The target is mitochondrial glutaredoxin-2 from Pterygota.

Target sequence: MKYFFIIFIISCYFFMGLRSSTMVNMEGPVAKFVKEQIPKEKVVIFSKSYCPYCKMAKEVFDKLSQKYYALELDQREDGEEIQDVLKEITGARSVPRVFINGNFVGGGSDVKALQEKGELVKLLQ

Starting minibinder sequence: QPFTKKDLMDFAEDAFARFAAKLLERAENGELSDAELERKLLEFLELQRRFAEGRGAQDRYQVIQDLEKALANL

Co-folded model of the target and the binder:
Amino acid sequence: MKYFFIIFIISCYFFMGLRSSTMVNMEGPVAKFVKEQIPKEKVVIFSKSYCPYCKMAKEVFDKLSQKYYALELDQREDGEEIQDVLKEITGARSVPRVFINGNFVGGGSDVKALQEKGELVKLLQ
Amino acid sequence: QPFTKKDLMDFAEDAFARFAAKLLERAENGELSDAELERKLLEFLELQRRFAEGRGAQDRYQVIQDLEKALANL
């Protein structure tokens, strides 16, 4: 009984994921560009300018007086392909995708949780 | 500024995936009683139903916010 419910949830969640599945060339110029941006600055945020979770992440770094580099995907022609590349790298197309010292740390809620636990400063070394 | 339909689907896919993964992790680690697991599964299914039946972007965004809160409590 318990495993049936777990399998059912996994099945439902995979069906949600299939709706957004898109082939992306991880050897192409957009994938190369994304991979180059990730380690380029201490804090890199793949963002959309109107997104509340993106604003949440930026506010966390602002309160720490930590400079961040934000790439606004809604202002780029290749923004959708960048999101597809980020899905392959991070597991999701959602924004923000936040990287610290080249390492993926999560979205906006994750960054806020790290700050509230006092763990974010360790990642910013 | 209103979210696009694609934005909402991207958020939902991520949030439901993270909820399912965390629930499975806690179940595998023996951190949940049978009653707790059933309650969390029913909560997950109700959130999925609300998202699917949402009438517009704001309804669906509210479901995502509720899901993020539920995930934080897992």
């Amino acid at each position: 009984m318990k495993y049936f419910f777990i399998i059912f949830i996994i099945s439902c969640y995979f069906f949600m994921g299939l709706r957004s599945s898109t082939m992306v060339n991880m050897e192409g110029p957009v994938a190369k560009f994304v991979k180059e941006q990730i380690p380029k600055e201490k804090v890199v945020i793949f963002s959309k300018s109107y997104c509340p979770y993106c604003k949440m992440a930026k506010e966390v770094f602002d309160k720490l007086s930590q400079k961040y580099y934000a790439l606004e995907l809604d202002q780029r022609e290749d923004g959708e392909e960048i999101q597809d590349v980020l899905k392959e790298i991070t597991g999701a197309r959602s924004v923000p995708r936040v990287f610290i010292n080249g390492n993926f740390v999560g979205g906006g809620s994750d960054v806020k949780a790290l700050q509230e636990k006092g763990e974010l400063v360790k990642l910013l070394q | 500024q209103p979210f696009t339909k694609k934005d909402l689907m991207d958020f939902a896919e991520d949030a439901f995936a993270r909820f399912a993964a965390k629930l499975l992790e806690r179940a595998e680690n023996g951190e949940l009683s049978d009653a707790e697991l059933e309650r969390k599964l029913l909560e997950f299914l109700e959130l999925q139903r609300r998202f699917a039946e949402g009438r517009g972007a704001q309804d669906r965004y509210q479901v995502i916010q509720d899901l993020e809160k539920a995930l934080a409590n897992l």

Every structure and change in binding described here comes from a computer's prediction of the interface, and none has been measured.

## Variant 1: F44Y

We begin in the binder's second helix, where F44 rests against target I9, and add a hydroxyl to its ring. The prediction labels F44Y roughly affinity-neutral. The tyrosine finds no lasting partner, the binder shifts, and packing against target Y13 and K2 is lost. Those contacts apparently count for little. The starting design remains our incumbent, the design to beat.

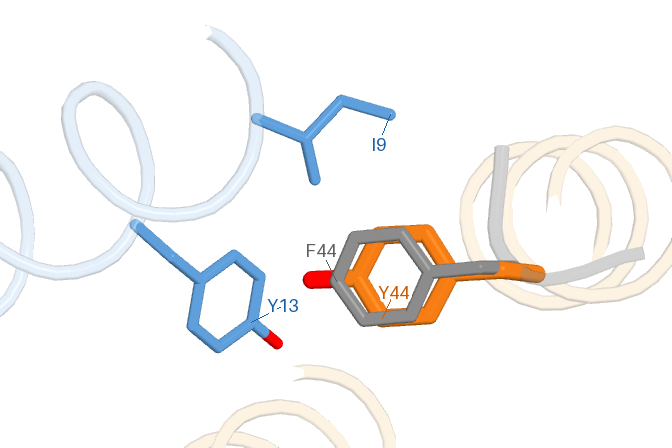
F44Y, with the old side chain in gray, the new one in orange, and target I9 and Y13 in blue. Dashes in these pictures mark polar contacts in a single prediction; the text counts only contacts that most of the models share.

## Variant 2: K6D

In the first helix, binder K6 lies against target E80, close to the positive charge of target R93. Adding K6D to the binder should make binding weaker. The aspartate puts a negative charge beside E80, and the pose moves, trading several contacts elsewhere. Repulsion between the two acids is the likely cost.

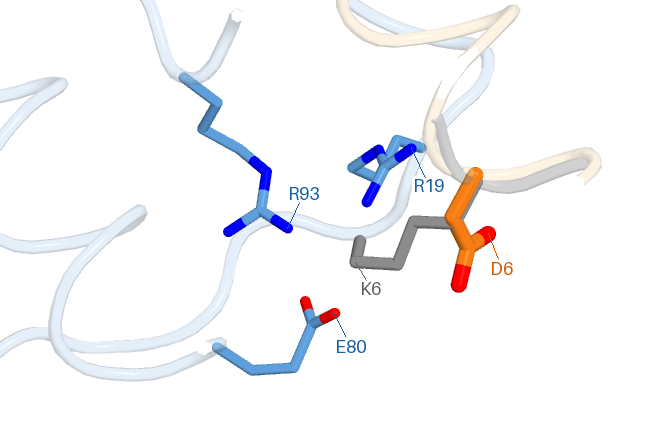
K6D near target R19, E80 and R93.

## Variant 3: D7N

Next door, binder D7 forms a salt bridge with target K48 and both hydrogen-bonds to and leans on target Y50. D7N keeps the shape and removes the charge. The resulting complex is predicted to hold together far less tightly than the incumbent's. The binder can no longer be placed reliably, so we have no new contacts to read, but the charge pairing with K48 is probably an anchor.

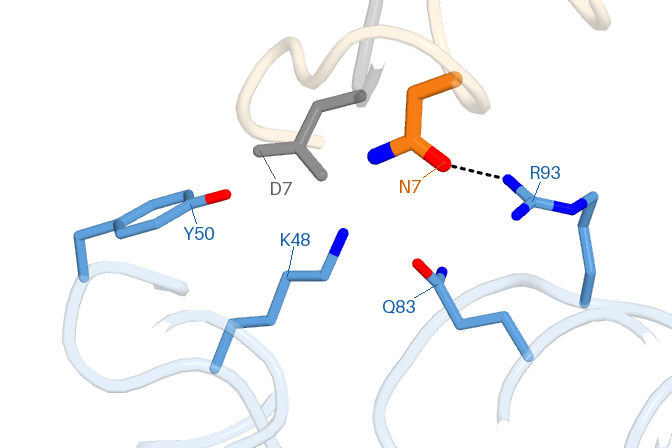
D7N with target K48, Y50, Q83 and R93.

## Variant 4: K6R

Back to binder K6, which touches target E80 near target R93, and this time we make it arginine. The modelled interaction gains strength over the incumbent. In a shifted pose, R6 forms a salt bridge with E80 and packs against R93 despite their like charges. Its broad, flat guanidinium group plausibly suits both jobs, and a preference for positive charge fits what we saw with aspartate. We carry K6R forward.

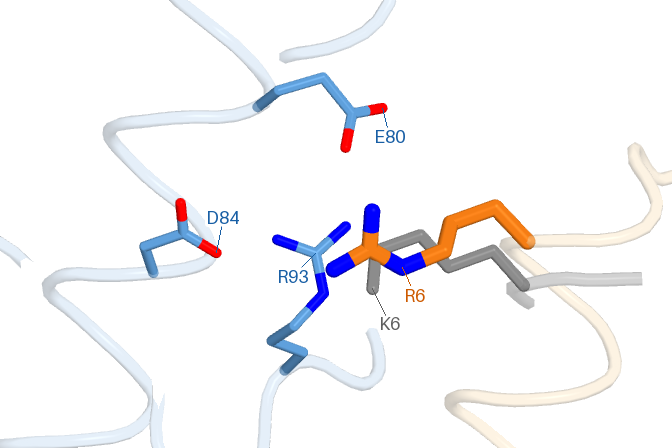
K6R beside target E80, D84 and R93.

## Variant 5: L41M

Binder L41, in the second helix, sits against target I6 and I9. Methionine offers a more flexible hydrophobic chain. For this target, the L41M variant is expected to be about as good a binder as the incumbent. The pose adjusts and M41 meets target F5, so one greasy contact seems to substitute for another. We keep leucine.

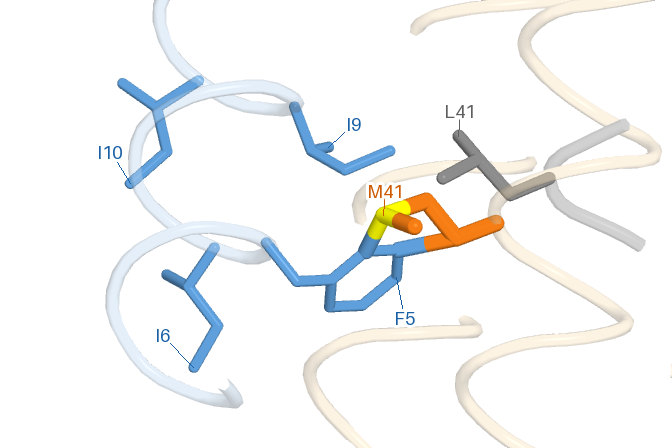
L41M among target F5, I6, I9 and I10.

## Variant 6: T4I

In the binder's opening loop, T4 only grazes target Y50. The thing to know about T4I is that it is predicted to weaken the interaction greatly. Isoleucine does settle against Y50, and binder R18 and Y61 gain contacts with target D110 and P52, respectively. But packing is lost between binder Q1 and target Y50, binder F3 and target C51, and binder D14 and target S94. The new contact may displace a more valuable arrangement.

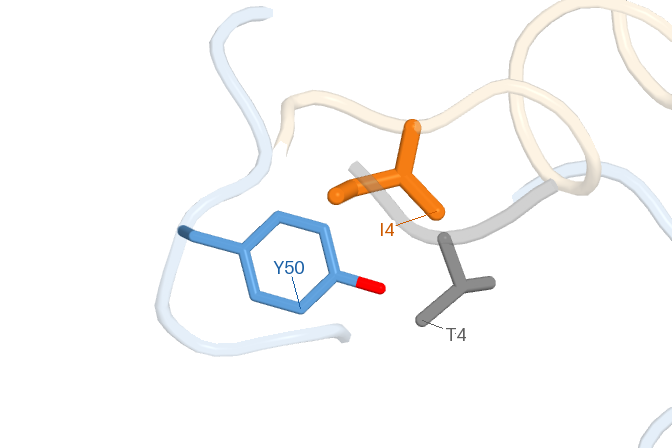
T4I next to target Y50.

## Variant 7: R6Y

Now we put tyrosine in place of binder R6, which pairs with target E80 and lies against target R93. The computed verdict on R6Y is a large loss of affinity. No dependable binding geometry emerges. Taken with lysine, aspartate and arginine, this suggests that a flat side chain is not enough here and that the positive charge matters.

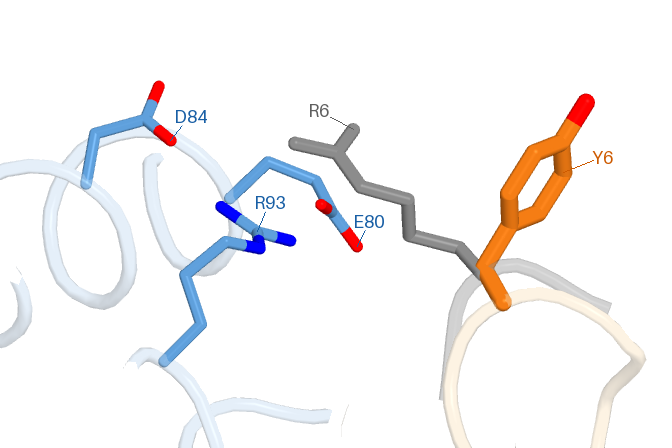
R6Y with target E80, D84 and R93.

## Variant 8: F3M

Binder F3, in the opening loop, covers target Y50, C51 and P52. Introducing F3M should tighten binding, according to the prediction. Methionine keeps only P52, and the binder repositions. Binder R18 gains a salt bridge to target D110 and binder Y61 reaches P52, while a bridge to target K87 and packing on target S94 disappear.

A flexible chain may let the binder seat better. Notice, though, that T4I gains the same R18 and Y61 contacts, so they cannot be the whole explanation. F3M joins K6R in the incumbent.

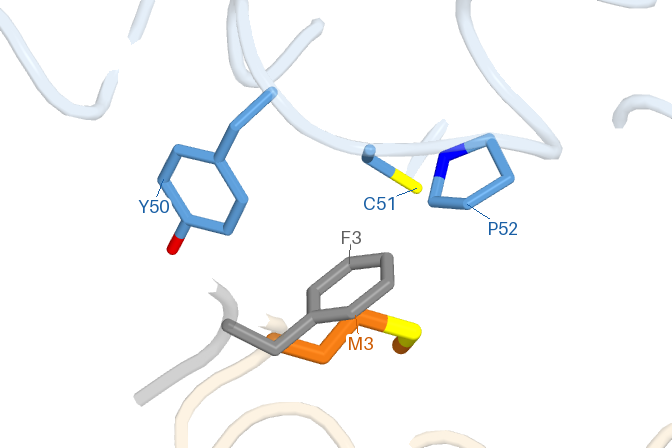
F3M beside target Y50, C51 and P52.

## Variant 9: A20P

Binder A20, in the first helix, currently has no consistent partner on the target. With proline there, the complex is expected to be less tightly bound than the incumbent's. Yet P20 touches target I10, and contacts with target K87 and Y3 appear elsewhere. These gains don't explain the result. Proline lacks the backbone hydrogen a helix needs, so strain within the binder is a reasonable guess.

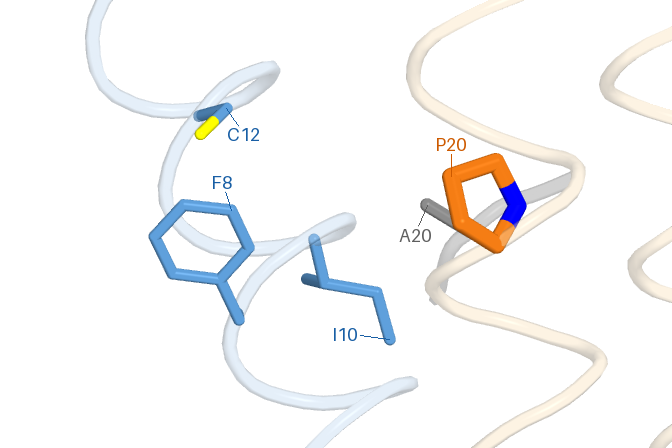
A20P with target F8, I10 and C12.

## Variant 10: I64V

Over in the third helix, binder I64 rests on target Y53, and valine trims it by one carbon. The predicted interaction keeps about the strength of the incumbent. V64 now only brushes the ring, which suggests that this bit of packing is dispensable. We stay with isoleucine.

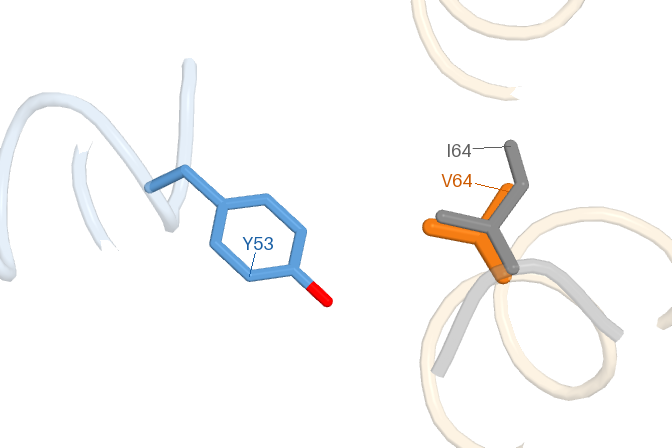
I64V next to target Y53.

## Variant 11: E38M

Binder E38, in the second helix, makes no persistent contact with the target. Methionine replaces its charge with a hydrophobic chain. As modelled, the E38M variant is about as good a binder as the incumbent. M38 does reach target F5, but extra packing there seems to buy little, and we leave the mutation behind.

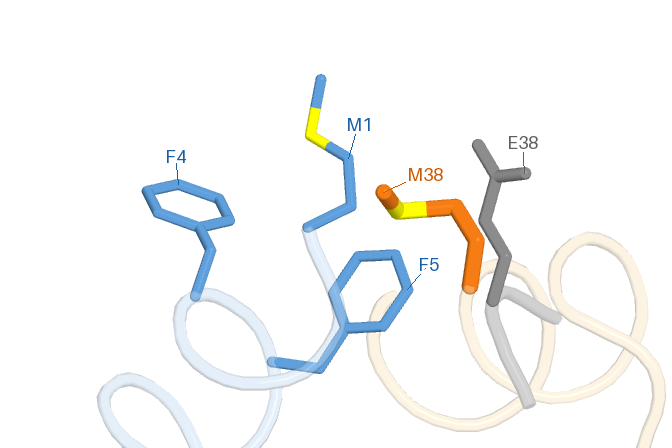
E38M near target M1, F4 and F5.

## Variant 12: Q1A

The binder's very first residue, Q1, lies against target Y50, and we shorten it to alanine. What to know about Q1A is that it weakens the predicted interaction. Alanine hardly reaches Y50, and binder T4 packs there instead. Remember T4I: in both variants, position 4 takes up Y50 as position 1 lets go, so the glutamine's contact appears to be the more useful one.

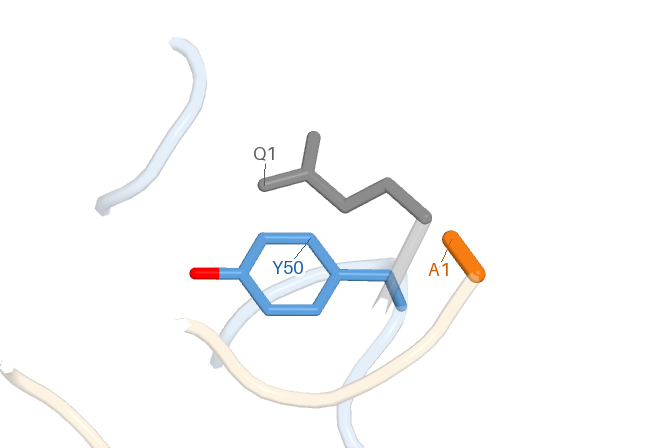
Q1A beside target Y50.

## Variant 13: D10R

Binder D10, in the first helix, nestles against target R93 and S94 and forms a salt bridge with R93. We reverse its charge. The prediction marks D10R as strongly affinity-reducing. It yields no trustworthy placement for the binder. Most likely, turning an attraction to R93 into a repulsion, with a bulkier side chain too, disrupts this part of the interface.

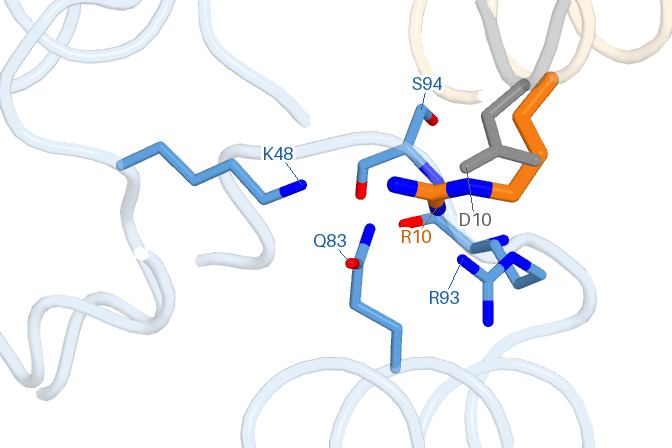
D10R laid onto the incumbent's pose, with target K48, Q83, R93 and S94.

## Variant 14: L41F

We return to binder L41, which in this incumbent only skims target F5. Putting phenylalanine there should leave predicted binding much the same. The binder shifts, F41 meets target I6, I9 and I10, and further contacts form elsewhere. As with methionine, this hydrophobic stretch seems to accept different arrangements without preferring one. The incumbent stands.

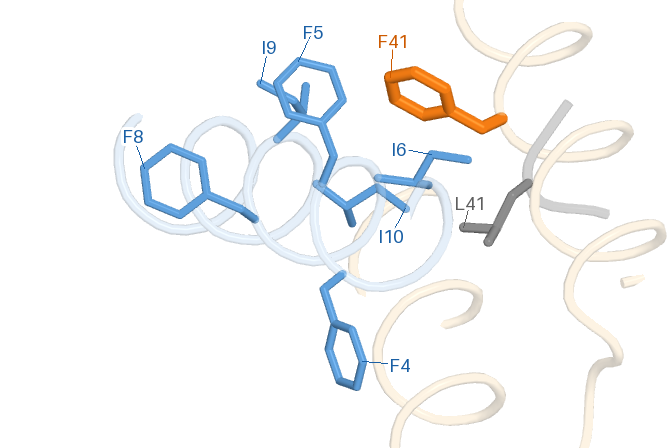
L41F among target F4, F5, I6, F8, I9 and I10.

## Variant 15: A15F

Binder A15, in the first helix, has no stable contact with the target, and we give it a large aromatic ring. The A15F complex is computed to bind more tightly than the incumbent's. The ring itself makes only glancing contact with target Y53. Elsewhere, binder D10 gains a hydrogen bond to target Q83, binder D14 packs against target S94 again, and binder A20 meets target C12. The benefit may be indirect, with the added bulk settling the helix. We carry A15F forward.

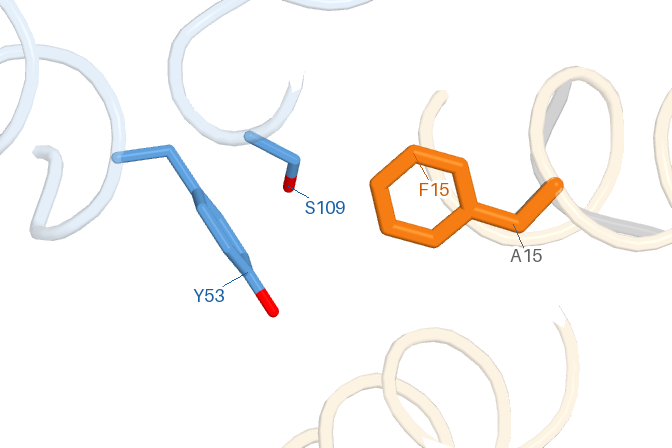
A15F near target Y53 and S109.

## Variant 16: F44Y

Let's try tyrosine at binder position 44 in this new background, where F44 lightly touches target F8. The modelled interaction roughly matches the incumbent's strength. Y44 again has no regular partner, although binder M3 picks up target C51. The hydroxyl appears to add nothing in either setting, so phenylalanine stays.

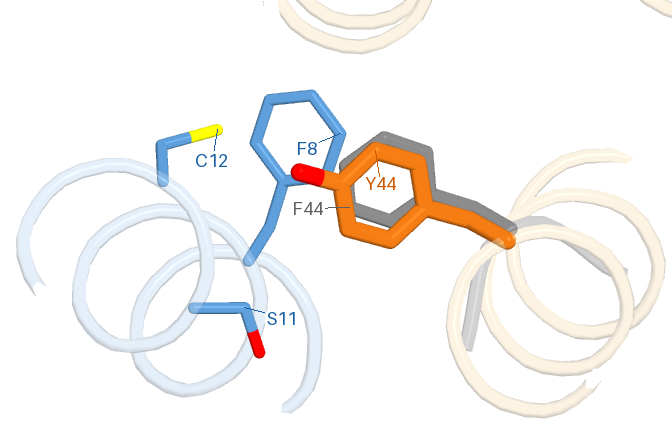
F44Y with target F8, S11 and C12.

## Variant 17: P2S

Binder P2, in the opening loop, is just within reach of target Y50. Serine allows the backbone more freedom. Against this target, the P2S variant is predicted to bind about as well as the incumbent. S2 is similarly marginal, while the pose shifts and sheds packing on target R19, F15 and C12. Neither the proline nor those contacts seem essential, but we have no gain to keep.

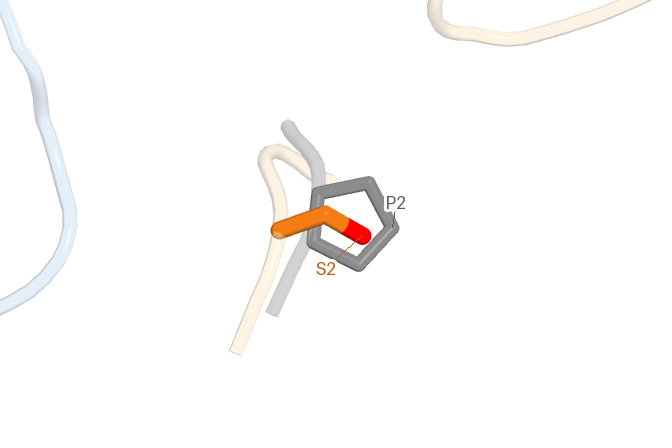
P2S, with no target residue close enough to be drawn.

## Variant 18: L41M

Binder L41 now leans on target F8, and we try methionine again. The point about L41M is that it leaves the predicted interaction essentially alone. M41 touches both F5 and F8 on the target, another sign that these hydrophobic side chains are interchangeable here. We retain leucine.

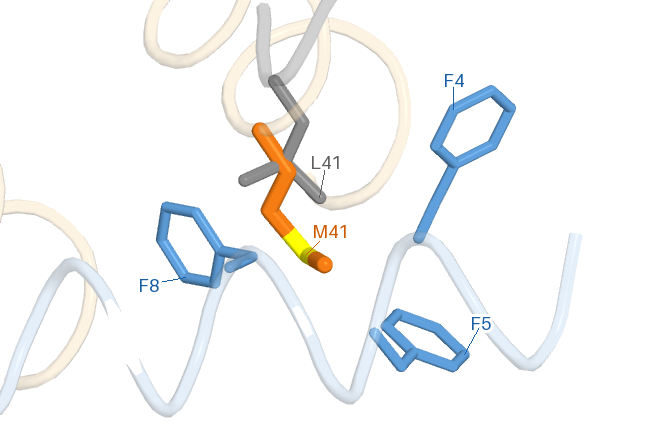
L41M beside target F4, F5 and F8.

## What this target wants

The best design overall is F3M/K6R/A15F. It is predicted to bind far better than the starting design, and its interface is modelled with confidence.

Final sequence: QPMTKRDLMDFAEDFFARFAAKLLERAENGELSDAELERKLLEFLELQRRFAEGRGAQDRYQVIQDLEKALANL

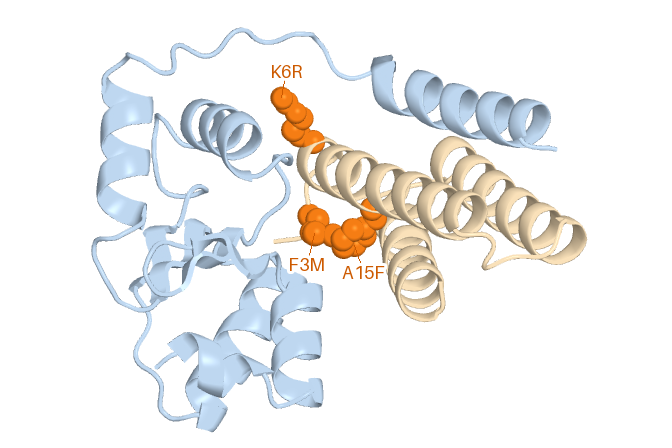
The whole final complex, with the target in pale blue, the binder in pale orange and the side chains of F3M/K6R/A15F as orange spheres.

So what do the predictions favor? Above all, they favor matched charges along the binder's first helix: arginine at 6 for target E80, aspartate at 7 for target K48 and Y50, and aspartate at 10 for target R93 and Q83. Binder E13, D14 and R18 extend the pattern to target K87, R97 and D110, respectively, and binder F11 lies against target C51, Y53, S94 and V95, though no mutation tests these four.

In the binder's opening loop, the predictions favor glutamine at 1 against target Y50, methionine at 3 against target Y50 and P52, and threonine over isoleucine at 4. They also prefer phenylalanine to alanine at binder position 15, perhaps for how it seats the helix. Binder positions 2, 38, 41, 44 and 64 tolerate the mutations tried, and extra packing on the target's hydrophobic N-terminal helix brings no clear predicted gain.

On the same evidence, we should avoid removing or reversing the binder's charges at 6, 7 and 10, pulling its Q1 away from target Y50, or putting proline into its first helix at position 20.